# Design review: a two-helix minibinder against a periplasmic heavy metal sensor

The target is the periplasmic heavy metal sensor from a Planctomycetaceae bacterium, possibly one domain of it.

Target sequence: MLCRNSLTTMLLVAIALLNGMSTNSFGADPQNSHSQRVRELLQERHDVLAQRVEMLNALSNEGVVSPIEVTKARNELFAAKLEMAESRDERIEVLRAQVANLKKIEEYYSILRERAVANMTDVLEAKSNRLRVEIELERALSKE

Starting binder, 64 residues: DEPLLEALLARLAPLVARLDEVQRRMRRAGPGNASDEDEAMNEALEEAIFKTQIEIHITRTRMQ

Folding the sequences together gives this model.
Amino acid sequence: MLCRNSLTTMLLVAIALLNGMSTNSFGADPQNSHSQRVRELLQERHDVLAQRVEMLNALSNEGVVSPIEVTKARNELFAAKLEMAESRDERIEVLRAQVANLKKIEEYYSILRERAVANMTDVLEAKSNRLRVEIELERALSKE
Amino acid sequence: DEPLLEALLARLAPLVARLDEVQRRMRRAGPGNASDEDEAMNEALEEAIFKTQIEIHITRTRMQ
Repeated sequence: MLCRNSLTTMLLVAIALLNGMSTNSFGADPQNSHSQRVRELLQERHDVLAQRVEMLNALSNEGVVSPIEVTKARNELFAAKLEMAESRDERIEVLRAQVANLKKIEEYYSILRERAVANMTDVLEAKSNRLRVEIELERALSKE
Repeated sequence: DEPLLEALLARLAPLVARLDEVQRRMRRAGPGNASDEDEAMNEALEEAIFKTQIEIHITRTRMQ
């Protein structure tokens, strides 16, 4: 019986503190701890992807890595930039760059297909990906 | 195909060096201040490098 009342008292105090913190933290406040954590993770992901692109590009310039690996890595970096974009103009700028990059991927597979090194499904997938992002770009442009 | 690969790698290195030099000039000029000639050279070098890298990849794939 000795610690029973003490545990109940500690539990109620902890519950009240958590409820108070949750109420203050979970409002629409953009500065809550979860919103800040999301921004930190987005930045970290972007920085990792940017470093990966830089390393792959250096290897590709030495002829060690294929150019498709670099362009695929750039596409991931652009996706991270889109998640971080804070304005329509910034979003449009990133989408234009992403379309240009996807056009290079499409050209790459078209050349490989002509040389019988890739199949037509690779070309069609690259074209589909480019069209998807180009539609997104046109939608963004039409909203202003 | 190994002599072709070696020739392609030998072609790639000077293209990359030329691109680095053009890009250094453009950075020294500052944003929006690069000459039209340097902008055109940058685009041409990037395309030549891309095409050379594709040929390297095809050659390696065929050697496997």

Every structure and every outcome below is computed; none has been measured.

Round 1. The first substitution is K51E, on the binder's second helix. In the starting design, which is the first working design, K51 lies against the target's I111. With glutamate there, the modelled interface is essentially unchanged, and the working design stays as it is. E51 finds no steady partner on the target, and the nearby binder residue E47 is no longer close to the target's like-charged E107. The contact with I111 was probably worth little, since a charged side chain gains only modestly from resting on a greasy one.

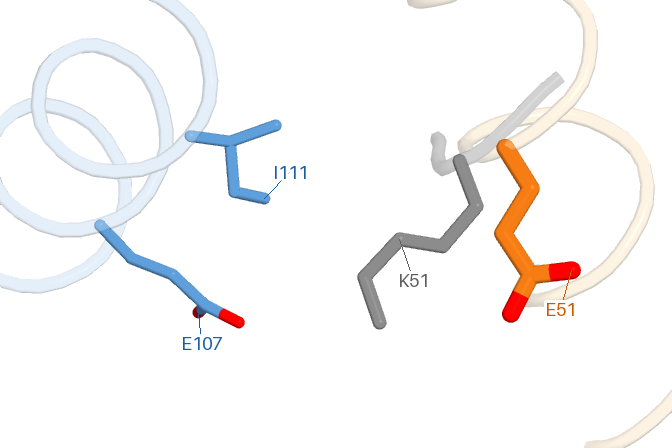
K51E on the binder, with the old side chain in gray, the new one in orange and the target's E107 and I111 in blue. In every panel, a dashed line is a polar contact in that particular model; the description keeps to bonds found in a majority of the models.

Round 2. Three substitutions on helix 2 are made together: E47A+K51G+I54V. E47 forms a salt bridge with the target's K104 but also sits near E107, which carries the same charge. K51 covers I111, and I54 packs against Y108 and I111. The modelled interface holds level, so none of the three is carried forward. A47 and G51 have no steady target contact, while V54 keeps both of I54's neighbours. One plausible reading is that E47's attraction to K104 was partly cancelled by its repulsion from E107, so losing both costs little.

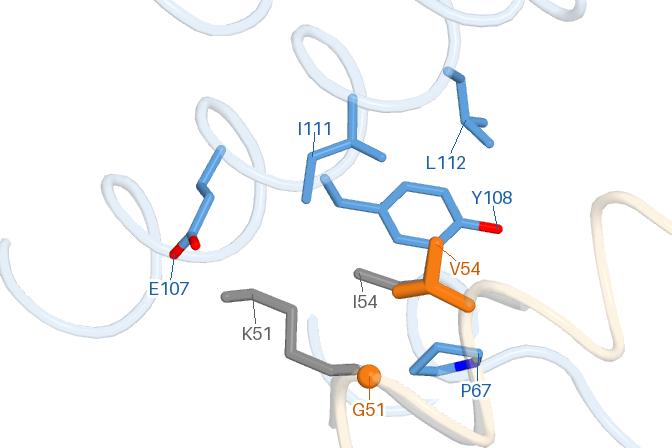
I54V and K51G, shown with the target's P67, E107, Y108, I111 and L112.

Round 3. E55K reverses a charge on helix 2. E55 makes a salt bridge with the target's R115. The modelled interface deteriorates, and E55 stays in the working design. K55 has no steady contact with the target. The likely reason is simple: lysine and arginine are both positive, so an attraction is replaced by a repulsion.

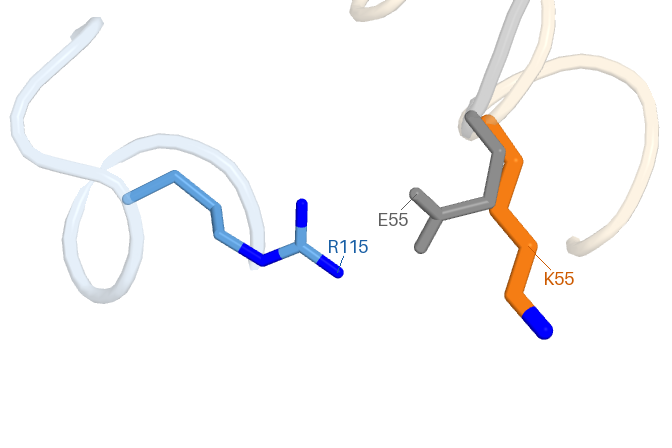
E55K, facing the target's R115.

Round 4. R62H changes a residue near the end of helix 2. The side chain of R62 hydrogen-bonds to the backbone of the target's R115, although its positive charge also sits close to that of R115 itself. The modelled interface neither gains nor loses noticeably, and R62 is kept. H62 gives up the hydrogen bond and only grazes V117. Relief from the like charge may roughly pay for the lost bond.

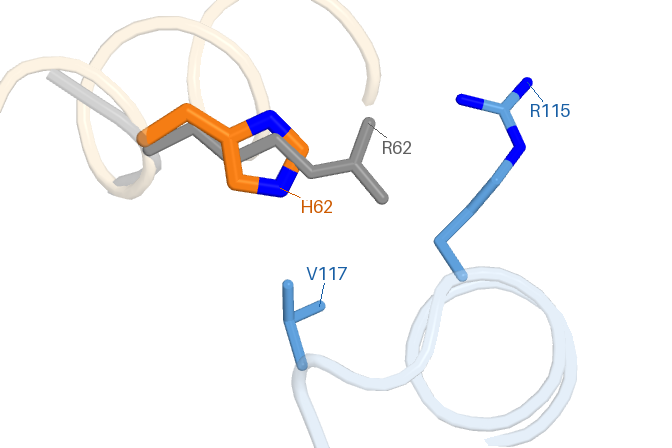
R62H, beside the target's R115 and V117.

Round 5. L12A trims a leucine on the binder's first helix, where it packs against the target's N61. The modelled interface deteriorates, and L12 remains. The model no longer gives a confident placement, so there are no new contacts to read. Alanine keeps the greasy character but has far less surface, which suggests that size matters at this position.

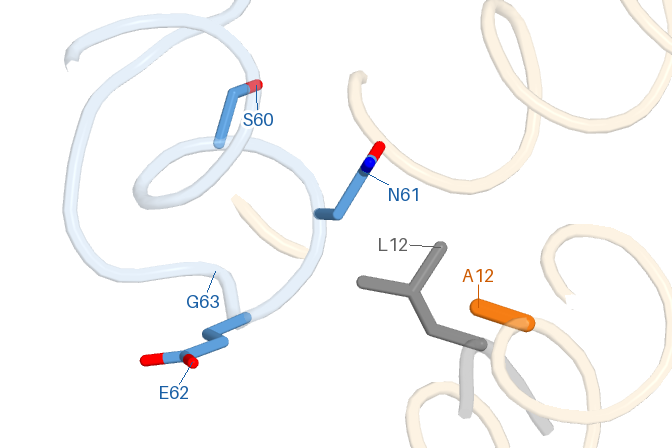
L12A, near the target's S60, N61, E62 and G63.

Round 6. R62Y returns to position 62, where the working design still has the arginine bonded to the backbone of R115. Tyrosine is large and aromatic, with a polar hydroxyl group. The modelled interface stays about where it was, so the substitution is not adopted. Y62 packs on the target's V117, but H57 loses its contact with L112 and I58 its contact with V117. The new packing seems to be bought at the expense of the binder's own neighbouring residues.

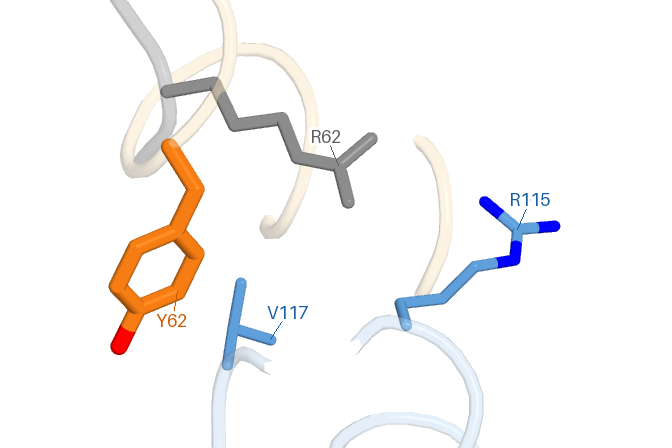
R62Y, beside the target's R115 and V117.

Round 7. R62E places a negative charge at the same position, again replacing the arginine that bonds to the backbone of R115. The prediction does not separate this variant from the working design, which keeps R62. E62 makes no steady contact, even though R115 is a potential partner of opposite charge. The same two neighbouring contacts disappear, H57 with L112 and I58 with V117. Removing the like charge near R115 may offset these losses.

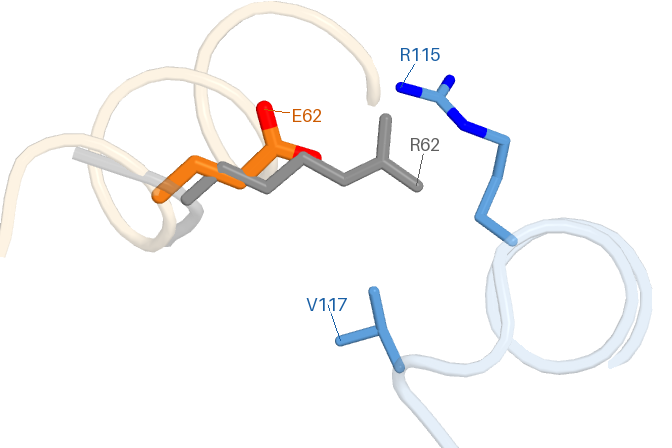
R62E, beside the target's R115 and V117.

Round 8. F50L swaps an aromatic side chain for a smaller, branched one on helix 2. F50 spreads over the target's P67, K104, E107 and Y108. The modelled interface improves, and F50L enters the working design. L50 concentrates on P67 and Y108 and leaves the charged pair K104 and E107. Elsewhere, R60 gains a hydrogen bond to the backbone of V64, E47 is no longer close to E107, and H57 loses its hydrogen bond to Y108. A compact greasy side chain probably suits P67 and Y108 without covering charged groups that prefer water.

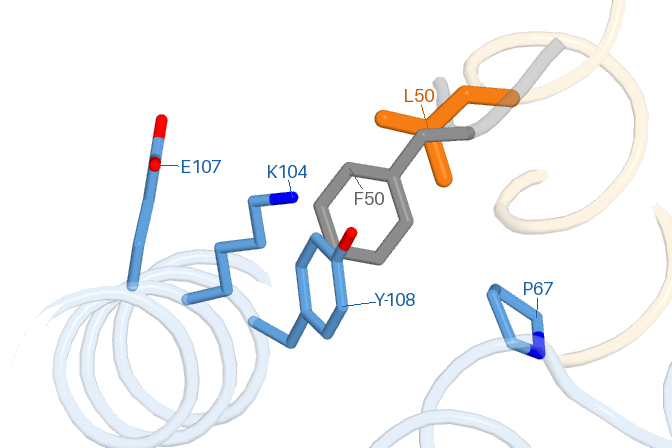
F50L, with the target's P67, K104, E107 and Y108.

Round 9. L9V is made on helix 1 of the updated working design. L9 packs on the target's G63. The modelled interface deteriorates, and L9 stays. V9 makes only a slight contact with E62, and L12 also comes away from N61. Valine is as greasy as leucine but shorter, so the loss probably reflects reach rather than polarity.

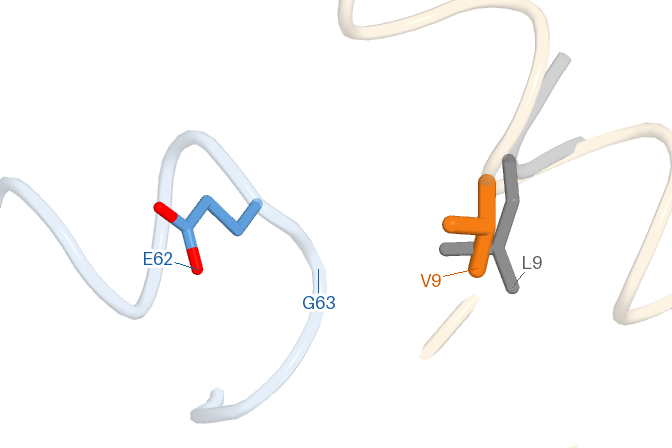
L9V, near the target's E62 and G63.

Round 10. H57L replaces a histidine in the middle of the helix 2 contact surface. In the current working design, H57 packs on the target's S66 and L112. The modelled interface improves, so H57L joins F50L in the working design. L57 keeps both neighbours and adds I68, while R62 now also packs on V117. With I68 and L112 nearby, a fully greasy side chain is likely a better match than a polar ring.

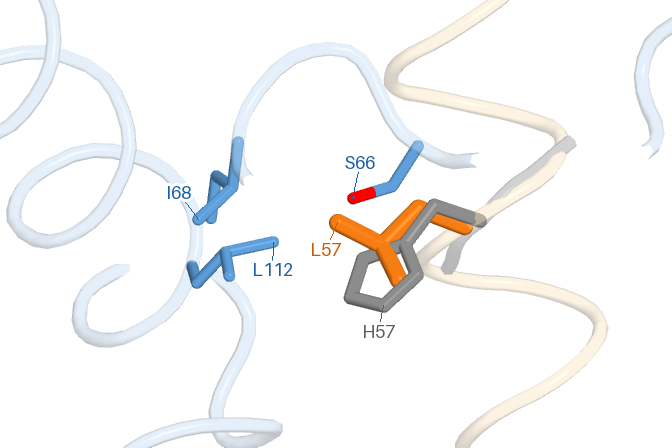
H57L, with the target's S66, I68 and L112.

Round 11. I54E puts a charged side chain where I54 packs between the target's Y108 and I111. The modelled interface deteriorates sharply, and the isoleucine is retained. No trustworthy placement emerges for E54, so its contacts cannot be described. Burying a negative charge against an aromatic and an aliphatic side chain is expected to be costly. The milder I54V, tried earlier alongside two other substitutions, had kept both contacts.

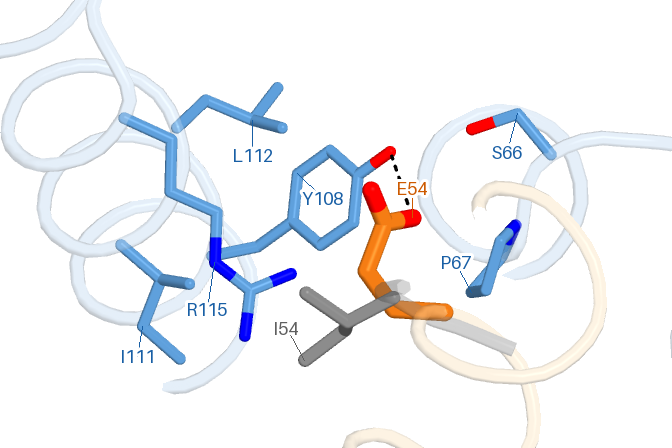
I54E, with the target's S66, P67, Y108, I111, L112 and R115.

Round 12. V16S changes a small greasy residue on helix 1 into a small polar one. V16 packs on the target's N61. The modelled interface deteriorates by a large margin, and V16 is kept. Yet S16 still packs on N61 and even adds a hydrogen bond to its backbone. The listed contacts therefore do not explain the result, a reminder that an extra hydrogen bond need not mean a better predicted interface.

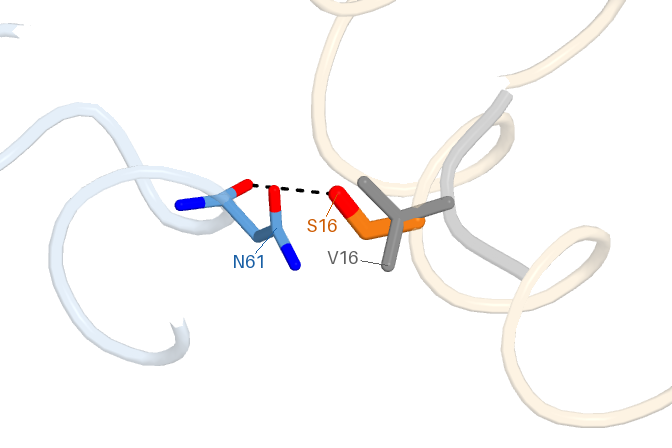
V16S, beside the target's N61.

Round 13. Three substitutions on helix 2 come together: I54Y+I56T+L57S. I54 packs on the target's Y108 and I111, I56 lightly touches G63, and L57 packs on S66, I68 and L112. The modelled interface is far worse than that of the working design, which carries on unaltered. The model finds no dependable arrangement for the new side chains. Two of the three exchange greasy groups for polar ones, which probably hurts, but the shares of Y54, T56 and S57 cannot be separated.

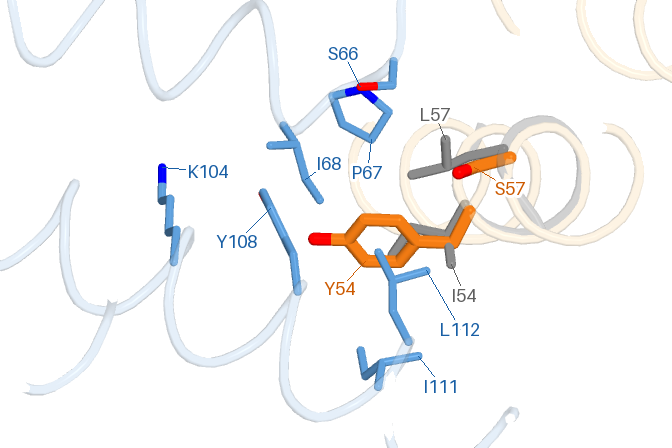
I54Y and L57S laid onto the earlier design's pose, with the target's S66, P67, I68, K104, Y108, I111 and L112.

Round 14. R62E is tried again, now in the design that carries F50L and H57L. Here R62 bonds to the backbone of the target's R115, as before, and also packs on V117. This time the modelled interface deteriorates severely, and R62 remains. E62 has no steady contact, and L57 loses I68. The same substitution made no clear difference in the starting design. The arginine probably matters more now because it has the added packing on V117 to lose.

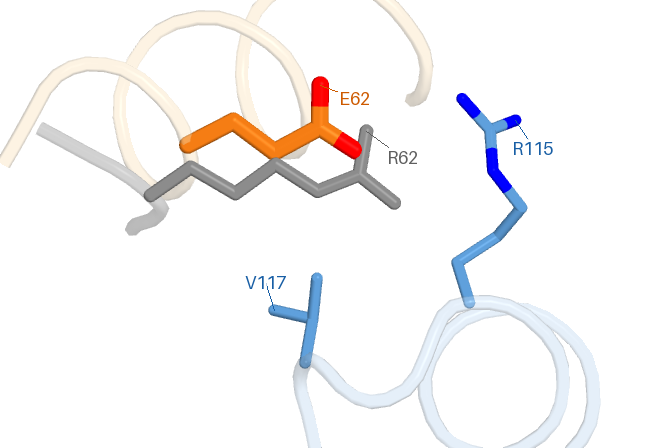
R62E in the later design, beside the target's R115 and V117.

Round 15. L12V+I49V+Q53L touches both helices. L12 packs on the target's N61, I49 only brushes it, and Q53 hydrogen-bonds to both the side chain and backbone of S60 while packing on S60 and P67. A large deterioration of the modelled interface follows, and all three original residues stay. No reliable contacts can be read for the variant. Leucine cannot replace the hydrogen bonds of Q53, which may contribute, but the three effects remain tangled.

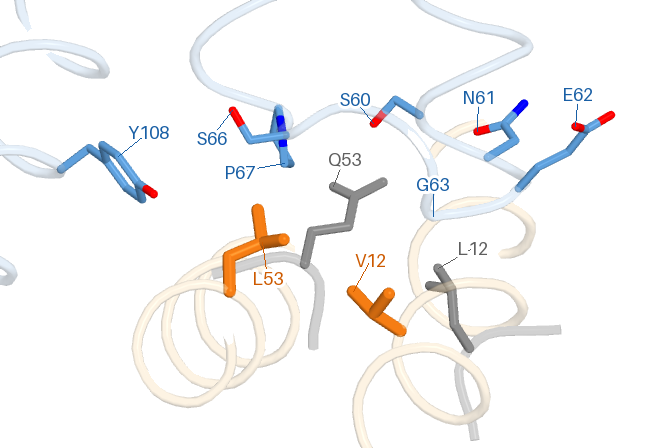
Q53L and L12V, with the target's S60, N61, E62, G63, S66, P67 and Y108.

Round 16. E2M+R60K+T61I combines one substitution at the start of the binder with two near the end of helix 2. E2 has no steady target contact, R60 hydrogen-bonds to the backbone of the target's G63, and T61 packs on V117. The modelled interface improves, and all three are carried forward. M2 still touches nothing steadily, K60 keeps the bond to G63, and I61 keeps V117. Isoleucine offers V117 a greasier surface than threonine, a plausible benefit, but no variant shows which substitution is responsible.

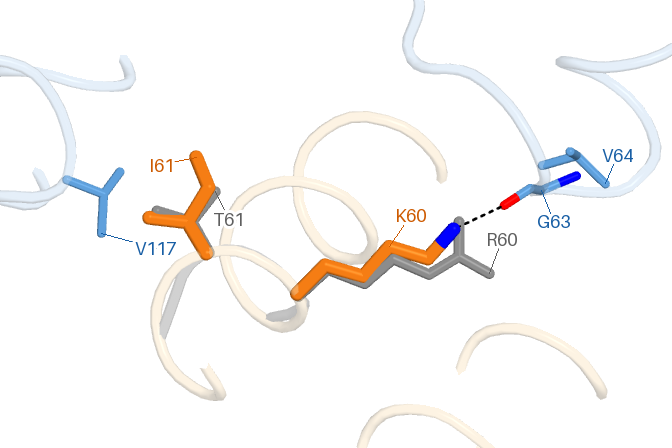
R60K and T61I, with the target's G63, V64 and V117.

Round 17. L9K+Q53K+R62Y alters three contact residues at once. L9 packs on the target's G63, Q53 bonds to S60 and packs on S60 and P67, and R62 reaches the backbone of R115 and V117. The modelled interface collapses to a far poorer one, so the working design is untouched. The new side chains have no confident placement. Giving up established packing and hydrogen bonds at three sites is a likely cause, though no single residue can be blamed.

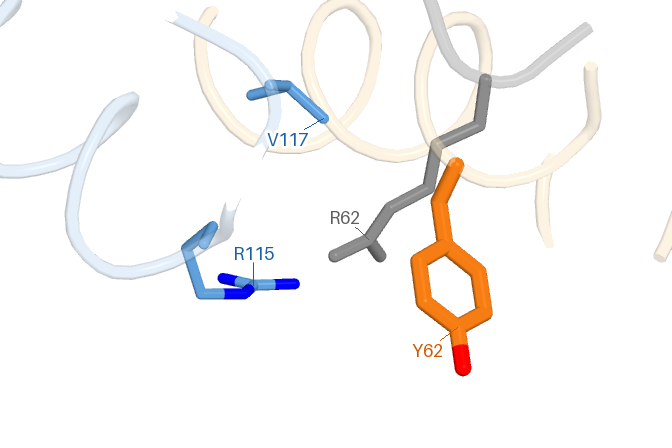
R62Y laid onto the earlier design's pose, beside the target's R115 and V117.

Round 18. L12Q keeps a fairly long side chain at position 12 but makes it polar. In the present working design, L12 packs on the target's N61 and E62. The modelled interface deteriorates heavily, and L12 stays. Q12 cannot be placed with confidence. Polarity is the likely problem, since glutamine is close to leucine in size but pays more to give up water.

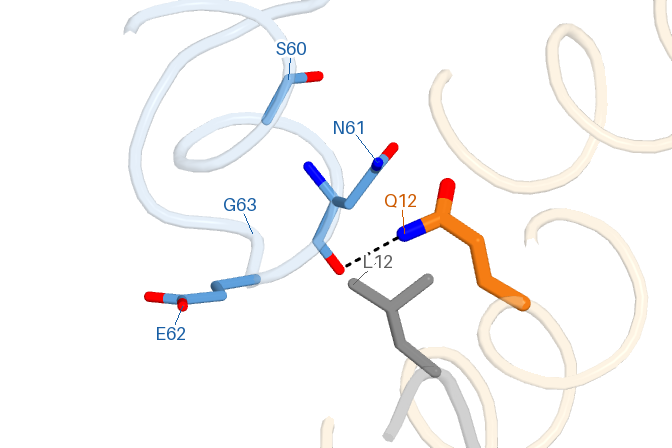
L12Q, near the target's S60, N61, E62 and G63.

Round 19. Q53E exchanges a neutral amide for a negative carboxylate of nearly the same size. Q53 hydrogen-bonds to the side chain and backbone of the target's S60 and packs on S60 and P67. Again the modelled interface is much worse, and Q53 is retained. The model offers no confident pose for E53. With size almost constant, the added charge and the loss of the amide's N–H groups are the probable causes.

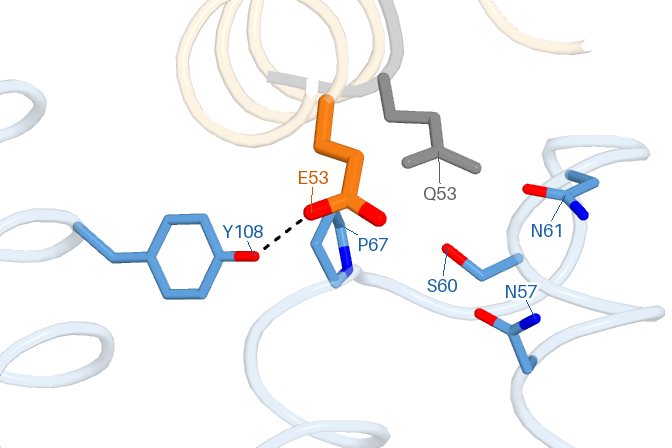
Q53E, with the target's N57, S60, N61, P67 and Y108.

The working design after the last round is the overall best, and its predicted interface is far better than that of the starting design. It carries E2M, F50L, H57L, R60K and T61I.

Final binder: DMPLLEALLARLAPLVARLDEVQRRMRRAGPGNASDEDEAMNEALEEAILKTQIEILITKIRMQ

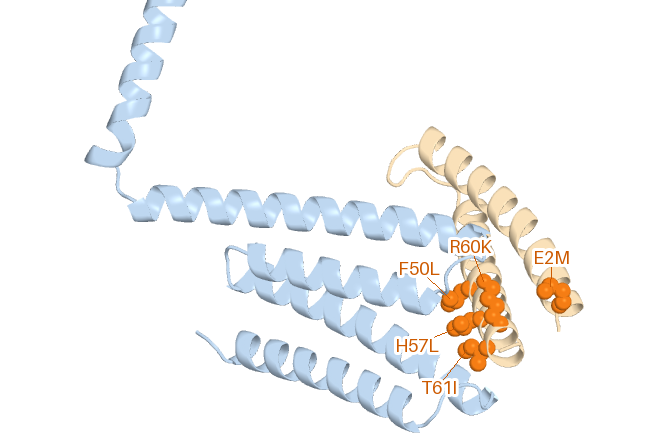
The whole final complex, with the target in pale blue, the binder in pale orange and the side chains that differ from the start as orange spheres.

What this target wants from a binder, as far as the predictions show, is a greasy core framed by a few well-placed polar contacts. On helix 2, position 54 should stay aliphatic against Y108 and I111, because glutamate there is strongly disfavoured. Leucine is favoured at 50, facing P67 and Y108, and at 57, facing S66, I68 and L112. On helix 1, positions 9 and 12 favour full-length leucine near G63, N61 and E62: shortening either one hurts, and so does making 12 polar. Position 16 favours valine over serine, for reasons the contacts leave open.

Among the polar positions, 53 favours a neutral glutamine for S60, and 55 favours a negative charge for R115. Arginine at 62 is replaceable in the starting design, but glutamate there is costly once the arginine also packs on V117. Lysine at 60 and isoleucine at 61 belong to a favourable combination, with their separate contributions unknown. Positions 47 and 51 look more forgiving, at least in the starting design. The predictions advise against placing charge in the greasy core, trimming the helix 1 leucines, or judging a substitution by its hydrogen bonds alone.